A valine on a short helix, with an aspartate beside it, sat in the middle of the patch that this nanobody covered on UPF0201 protein HYG87_01205 from Methanobacterium. All structures and changes in binding here were computed, not measured.

Target: MQCSLKVYTRVNPTEDPEKVKKAITNIFKPGEMEIGSSNITLHAGIDSLLKLKEDLEQRKIRSCARSVMKVQGNKISFMLSKQAALVDVVNLLESDSPLGELEVEITTSDVEGLLNWLAPDIEDDY

Starting nanobody: QVQLQESGGGTVQPGGSLKLSCSAAPEGNASIYSMGWFRQAPGQEREFVAGILWSDGDAYYADSVKGRFTISRDNAMNAVYLQMNSVKAEDTAVYYCAAALTIRTRGGERRRYYWGQGTQVTVSS

Computed backbone of the complex, before any changes:
């Protein structure tokens, strides 16, 4: 299964850029990072999603995660709390965040296959 | 394996205060990376409230609780506390203690997450 992962987040003037990097790398295995003056973007492939997949399974939030992930064409989109990521916690957000969270976009030709791999809808998640 | 024990839940009036406590007992190949709190209101998803890094005590908060809630820790007791001030009706939820542990194995280090059983906080108007 192939995919293109993009993780984007703002670096606000009051934030430490190294901490913002850590928020990304706590959740996603390292890939190619573009570090700008006001934002950070990670570009990576399927291997960078392995930690996220494991975290969703351990926390038994795969059904909940699936409901929050938005599908549009060949793209899967969702947001993660930047503050939670700093303590190595996956916290998916349903609504907009005015303060800039981790914006995740996965591009794949097999959206259902990737969703079933990343966040299977399992009734006994509780 | 680790057990997490929450306490301190109850009923509080809007604008009031409440303090939650949680302790952990990690086994020998595990160390605490972070501890924190999540909450879940009826019909809603479980959401992050606050977390604290064990290495330096840095605290992080959801936007909805910043300035009202304070997380703190006691390293000797392996405990974390959530001081809830200026509570609102929307703070009504089951609050879950959570811990991220680093587990050392032959193949390296892994991060594992553990949950408490939850404690009810009700803000009654």

Numbering is sequential along each chain, with no antibody scheme. That central pair was target V87 and D88. Every substitution was in the binder, and each candidate was built on and compared with the working design, the best up to that point.

The first candidate combined Y33L in CDR1 with I52E in CDR2. Y33 had rested against target V87 and D88, while I52 grazed V87. Edited this way, the binder was predicted to bind much less strongly. No reliable pose emerged, so the cause was unclear, though a charge beside valine is usually unwelcome.

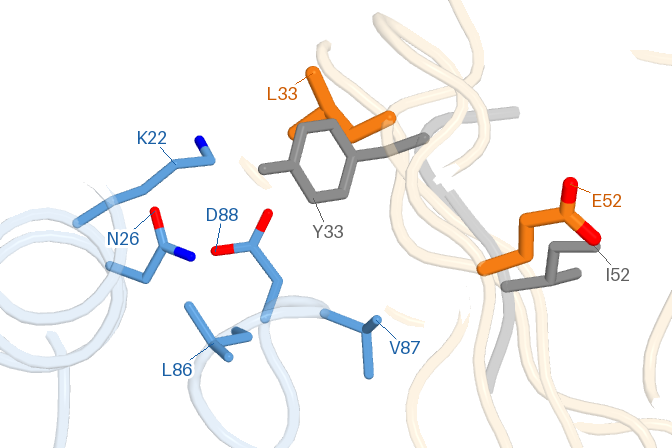
Y33L and I52E near target V87 and D88, with old side chains gray, new ones orange and target residues blue. In every panel, a dashed line is a polar contact in that particular model; a bond that most other predictions lack is treated as absent in the text.

Y33L was also paired with R111Y in CDR3, where R111 had formed a salt bridge to target D88. The computed binding verdict was much worse. The complex could not be placed confidently, but both substitutions removed a partner of that aspartate.

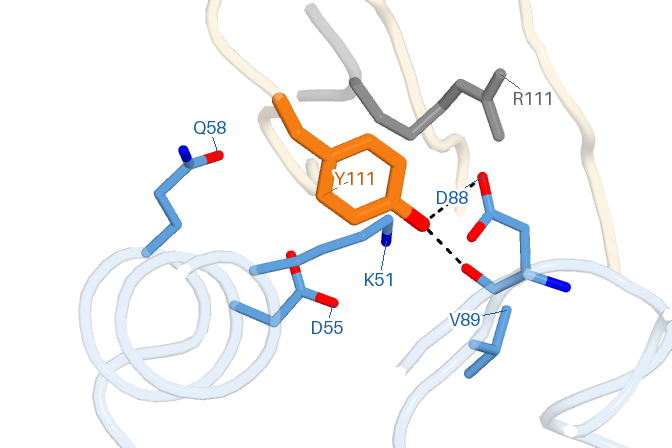
R111Y near target D55 and D88.

Y33H and I52N put polar groups where Y33 and I52 had met target V87. Introducing them was a large predicted setback. The pose was uncertain, though poorer hydrophobic cover for the valine was a plausible cause.

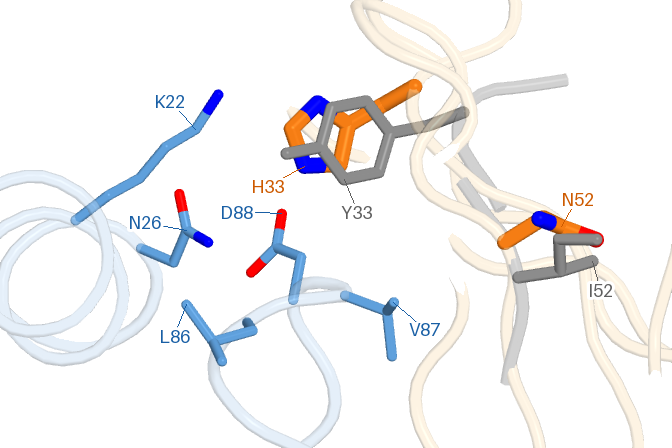
Y33H and I52N near target V87 and D88.

Next came R106G and R112K in CDR3. R106 had no steady contact, while R112 bridged to target E54 and lay against Q58. The modelled interface bound better, and this became the working design. Neither new residue held a steady contact, so the gain had no local explanation. A shift in pose may have helped: binder D63 left the like-charged target E101 and met S97, and binder K66 reached target L99.

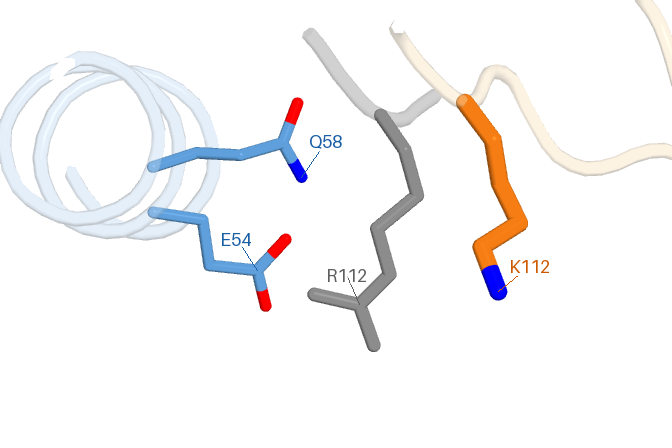
R112K near target E54 and Q58.

Y33K came with D58L in CDR2. Y33 now also hydrogen-bonded to target N26, and D58 formed a salt bridge with target K19. With these installed, the binder was predicted to be far inferior. No dependable pose was found, but losing a ring and a charge pair together could account for it.

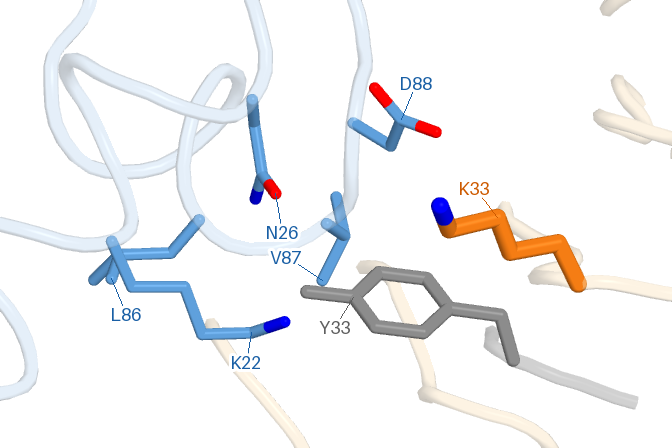
Y33K near target N26, V87 and D88.

Y33W and L53F enlarged the tyrosine on target V87 and a CDR2 leucine that brushed target L86 and V87. This candidate probably bound much less strongly, going by the prediction. Crowding was possible, though the pose was too uncertain to show it.

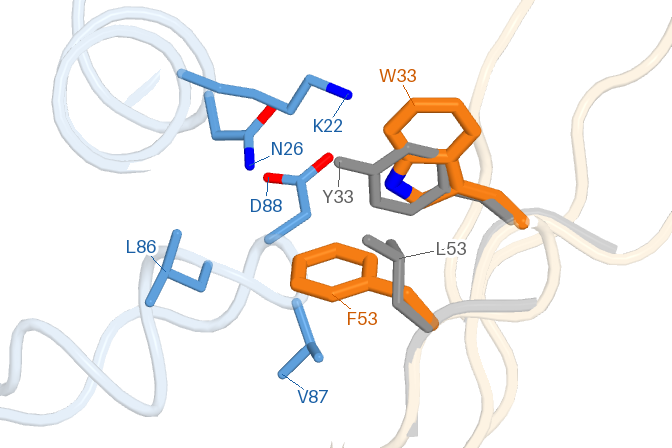
Y33W and L53F, laid onto the earlier pose, near target L86 and V87.

Y33I and I52M offered nonpolar replacements for the Y33 ring and the light I52 contact on target V87. So edited, the binder was expected to bind far more weakly. Again there was no trustworthy pose. Hydrophobicity alone apparently did not suffice here.

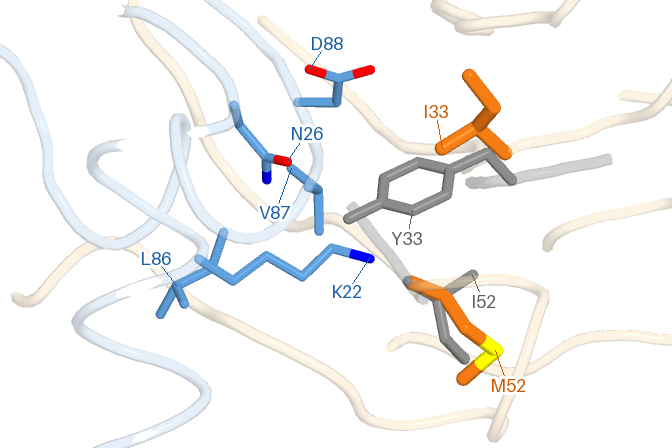
Y33I and I52M near target N26 and V87.

S34F in CDR1 accompanied R111H. S34 had hydrogen-bonded to the backbone of target V87, and R111 paired with target D88. The predicted verdict was a sharp worsening. F34 still touched V87 but had no hydroxyl for its backbone, and H111 gave D88 only a hydrogen bond. Weaker polar anchoring was the likely cost.

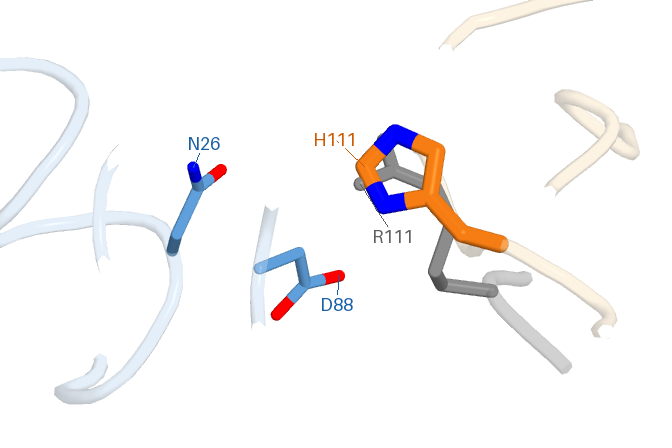
R111H near target N26 and D88.

I52V and D58I changed a glancing contact with target V87 and the salt bridge to target K19. Together they were a predicted setback. V52 grazed the valine as before, while I58 scarcely reached K19, pointing to the lost charge pair as the likelier cause.

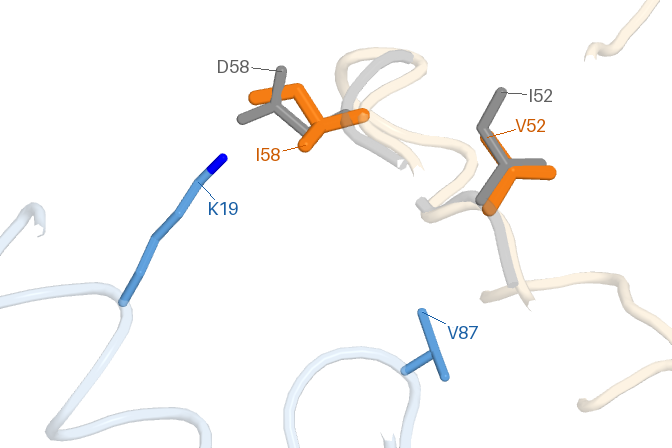
D58I and I52V near target K19 and V87.

G51R and L53E charged two CDR2 positions that had lightly touched target V87 and, for L53, L86. The interface was computed to bind far worse. No convincing pose resulted, but burying charges against nonpolar side chains would be expensive.

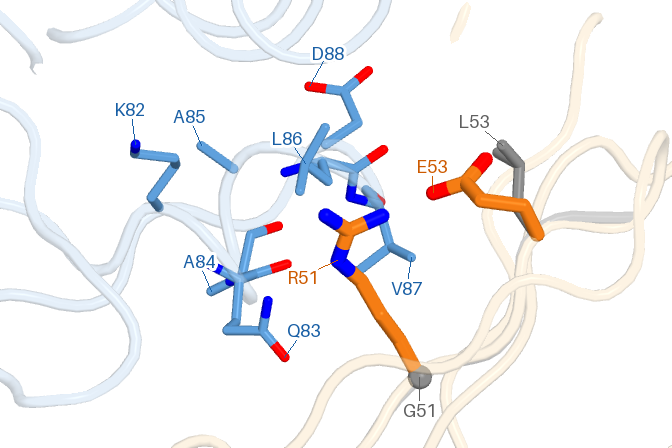
G51R and L53E, laid onto the earlier pose, near target L86 and V87.

Y60T in CDR2 was tried with A100R in CDR3. Y60 had covered target Q83, L86 and V87 and hydrogen-bonded to K19, whereas A100 had no steady partner. With both installed, the binder was predicted to be superior, and it became the working design. R100 formed salt bridges with target D55 and D88 and a hydrogen bond to the D88 backbone. That probably outweighed its closeness to target K51 and the shrinking of T60's contacts to Q83 alone.

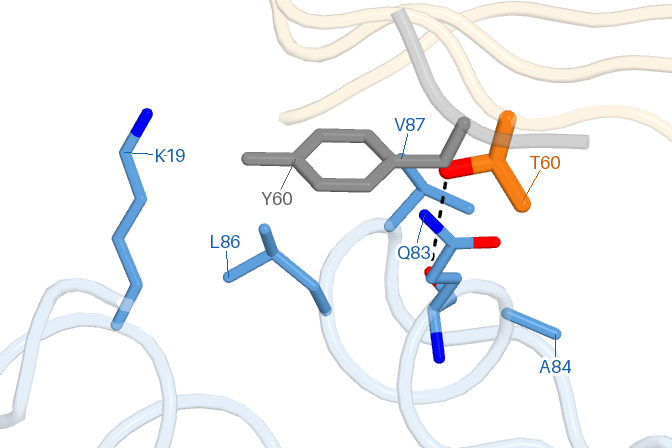
Y60T near target Q83, L86 and V87.

S34A and D56R replaced the serine bonded to the backbone of target V87 and a CDR2 aspartate then paired with target K19. This candidate probably bound far less strongly, by the computation. A34 kept the packing without the hydrogen bond, and R56 found no steady partner, as might be expected near a lysine.

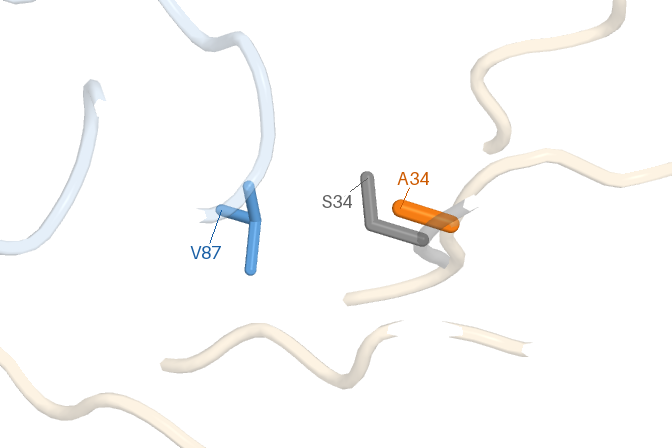
S34A beside target V87.

D56E lengthened the acid paired with target K19, and T60Y restored tyrosine where threonine had touched only target Q83. With these substitutions, the binder was expected to bind more strongly, and both were carried forward. E56 bridged to target K22, and Y60 again spanned Q83, L86 and V87. Longer reach and recovered packing may each have contributed.

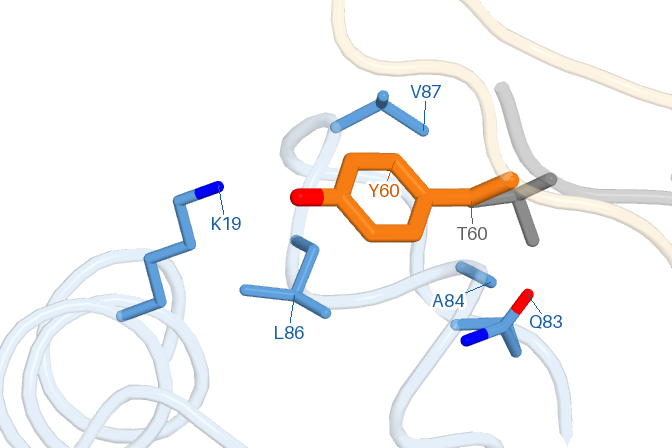
T60Y near target Q83, L86 and V87.

D58W and Y60L altered the salt bridge to target K19 and that ring across target Q83, L86 and V87. The modelled verdict was much worse. W58 lay against K19 without balancing its charge, and L60 lost Q83. As with D58I, the missing acid was a reasonable suspect.

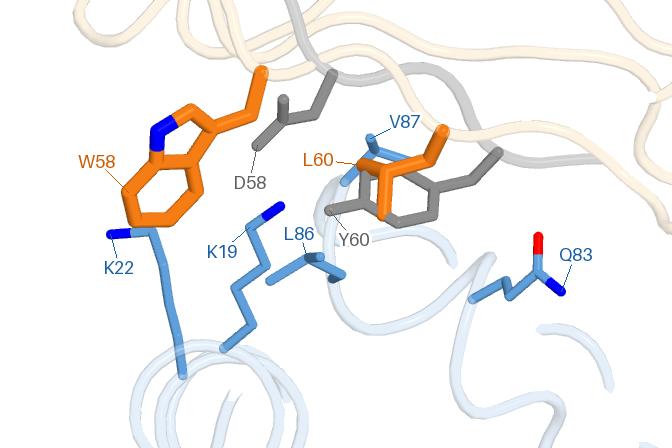
Y60L and D58W near target K19, Q83 and V87.

Y33W was then combined with S34E. Y33 by now hydrogen-bonded to both target K22 and N26, and S34 still held the V87 backbone. The pair was a severe predicted setback. No pose was credible, though glutamate might have been too large and too near the acidic target D88.

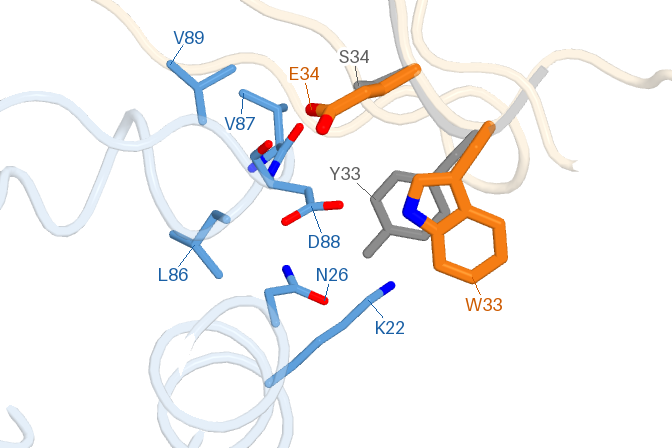
Y33W and S34E, laid onto the earlier pose, near target V87 and D88.

Y60D and Y113A removed the ring on target Q83, L86 and V87 and a CDR3 ring lying across target D55, Q58, R59 and V89. The predicted interface bound far worse. D60 kept Q83 and bonded to the backbone of target A84, but A113 merely brushed Q58. Lost packing probably dominated.

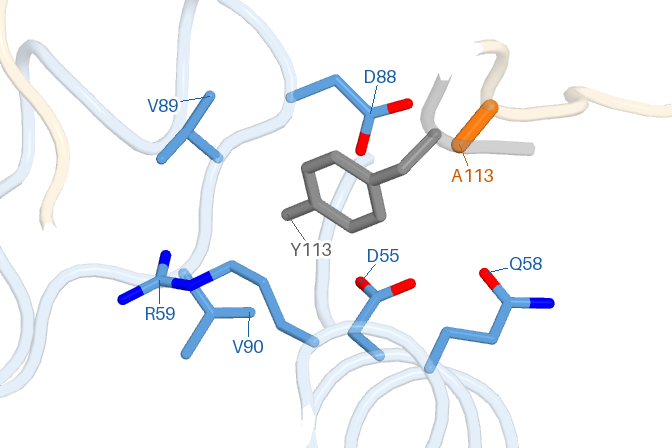
Y113A near target Q58, R59 and V89.

Y33K and L53G replaced two side chains resting on target V87, with Y33 also bonded to K22 and N26. With them installed, the binder was computed to be greatly inferior. K33 gained a salt bridge to target D88 but left V87, which G53 hardly touched. The new charge pair apparently could not repay those losses.

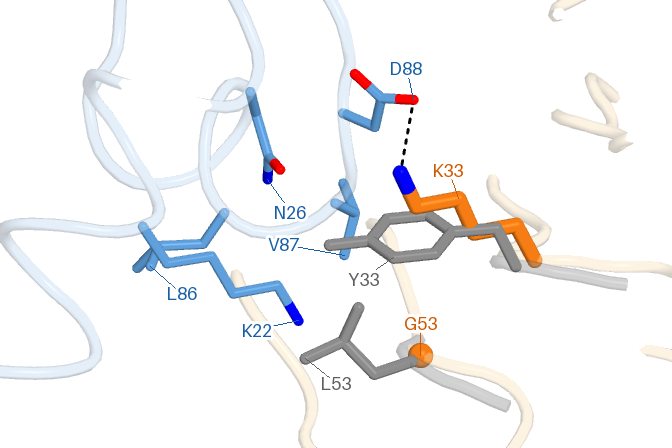
Y33K and L53G near target V87 and D88.

R100I and Y113F changed the arginine bridging target D55 and D88 and the tyrosine that hydrogen-bonded to the backbone of target V90. This candidate probably bound much more weakly, according to the prediction. I100 only leaned on D88, and F113 kept target Q58 and R59 but lost D55, V89 and V90. Both the charge and the hydroxyl may have mattered.

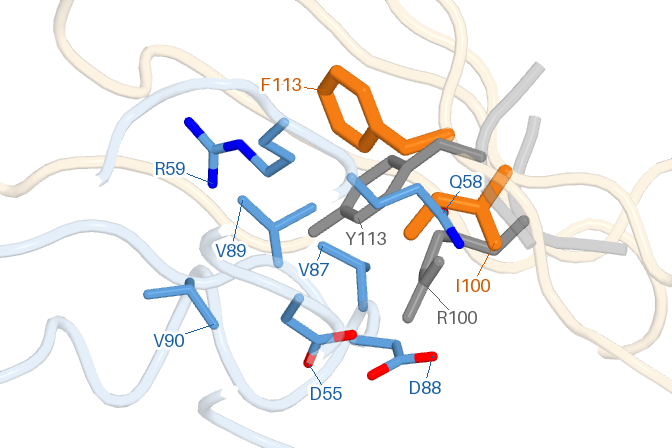
Y113F and R100I near target D55, D88 and V90.

The best design overall carried D56E, A100R, R106G and R112K. It had a confidently modelled interface and was predicted to bind far better than the start.

Final nanobody: QVQLQESGGGTVQPGGSLKLSCSAAPEGNASIYSMGWFRQAPGQEREFVAGILWSEGDAYYADSVKGRFTISRDNAMNAVYLQMNSVKAEDTAVYYCAARLTIRTGGGERRKYYWGQGTQVTVSS

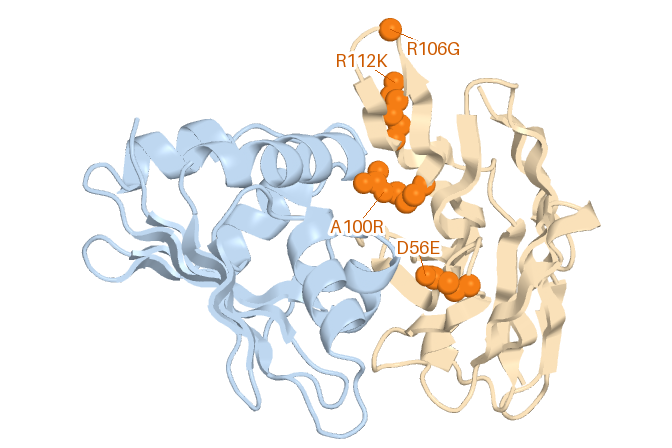
The whole final complex, with the target pale blue, the binder pale orange and side chains that differ from the start as orange spheres.

Since substitutions came in pairs, individual credit remained an inference. The predictions favored covering target V87 with binder Y33, L53 and Y60, with the small hydroxyl of S34 bonding to its backbone. Y60 was the more negotiable ring, whereas every candidate replacing Y33 fared far worse. They also favored matched charges: arginines at binder 100 and 111 for the target's D55/D88 patch, and acids at binder 56 and 58 for target K22 and K19. Binder Y113 supplied a broad ring and a hydroxyl between target R59 and V90. They disfavored charges or extra bulk at binder positions 51 to 53, loss of the S34 hydroxyl, and trading those salt bridges for nonpolar contact.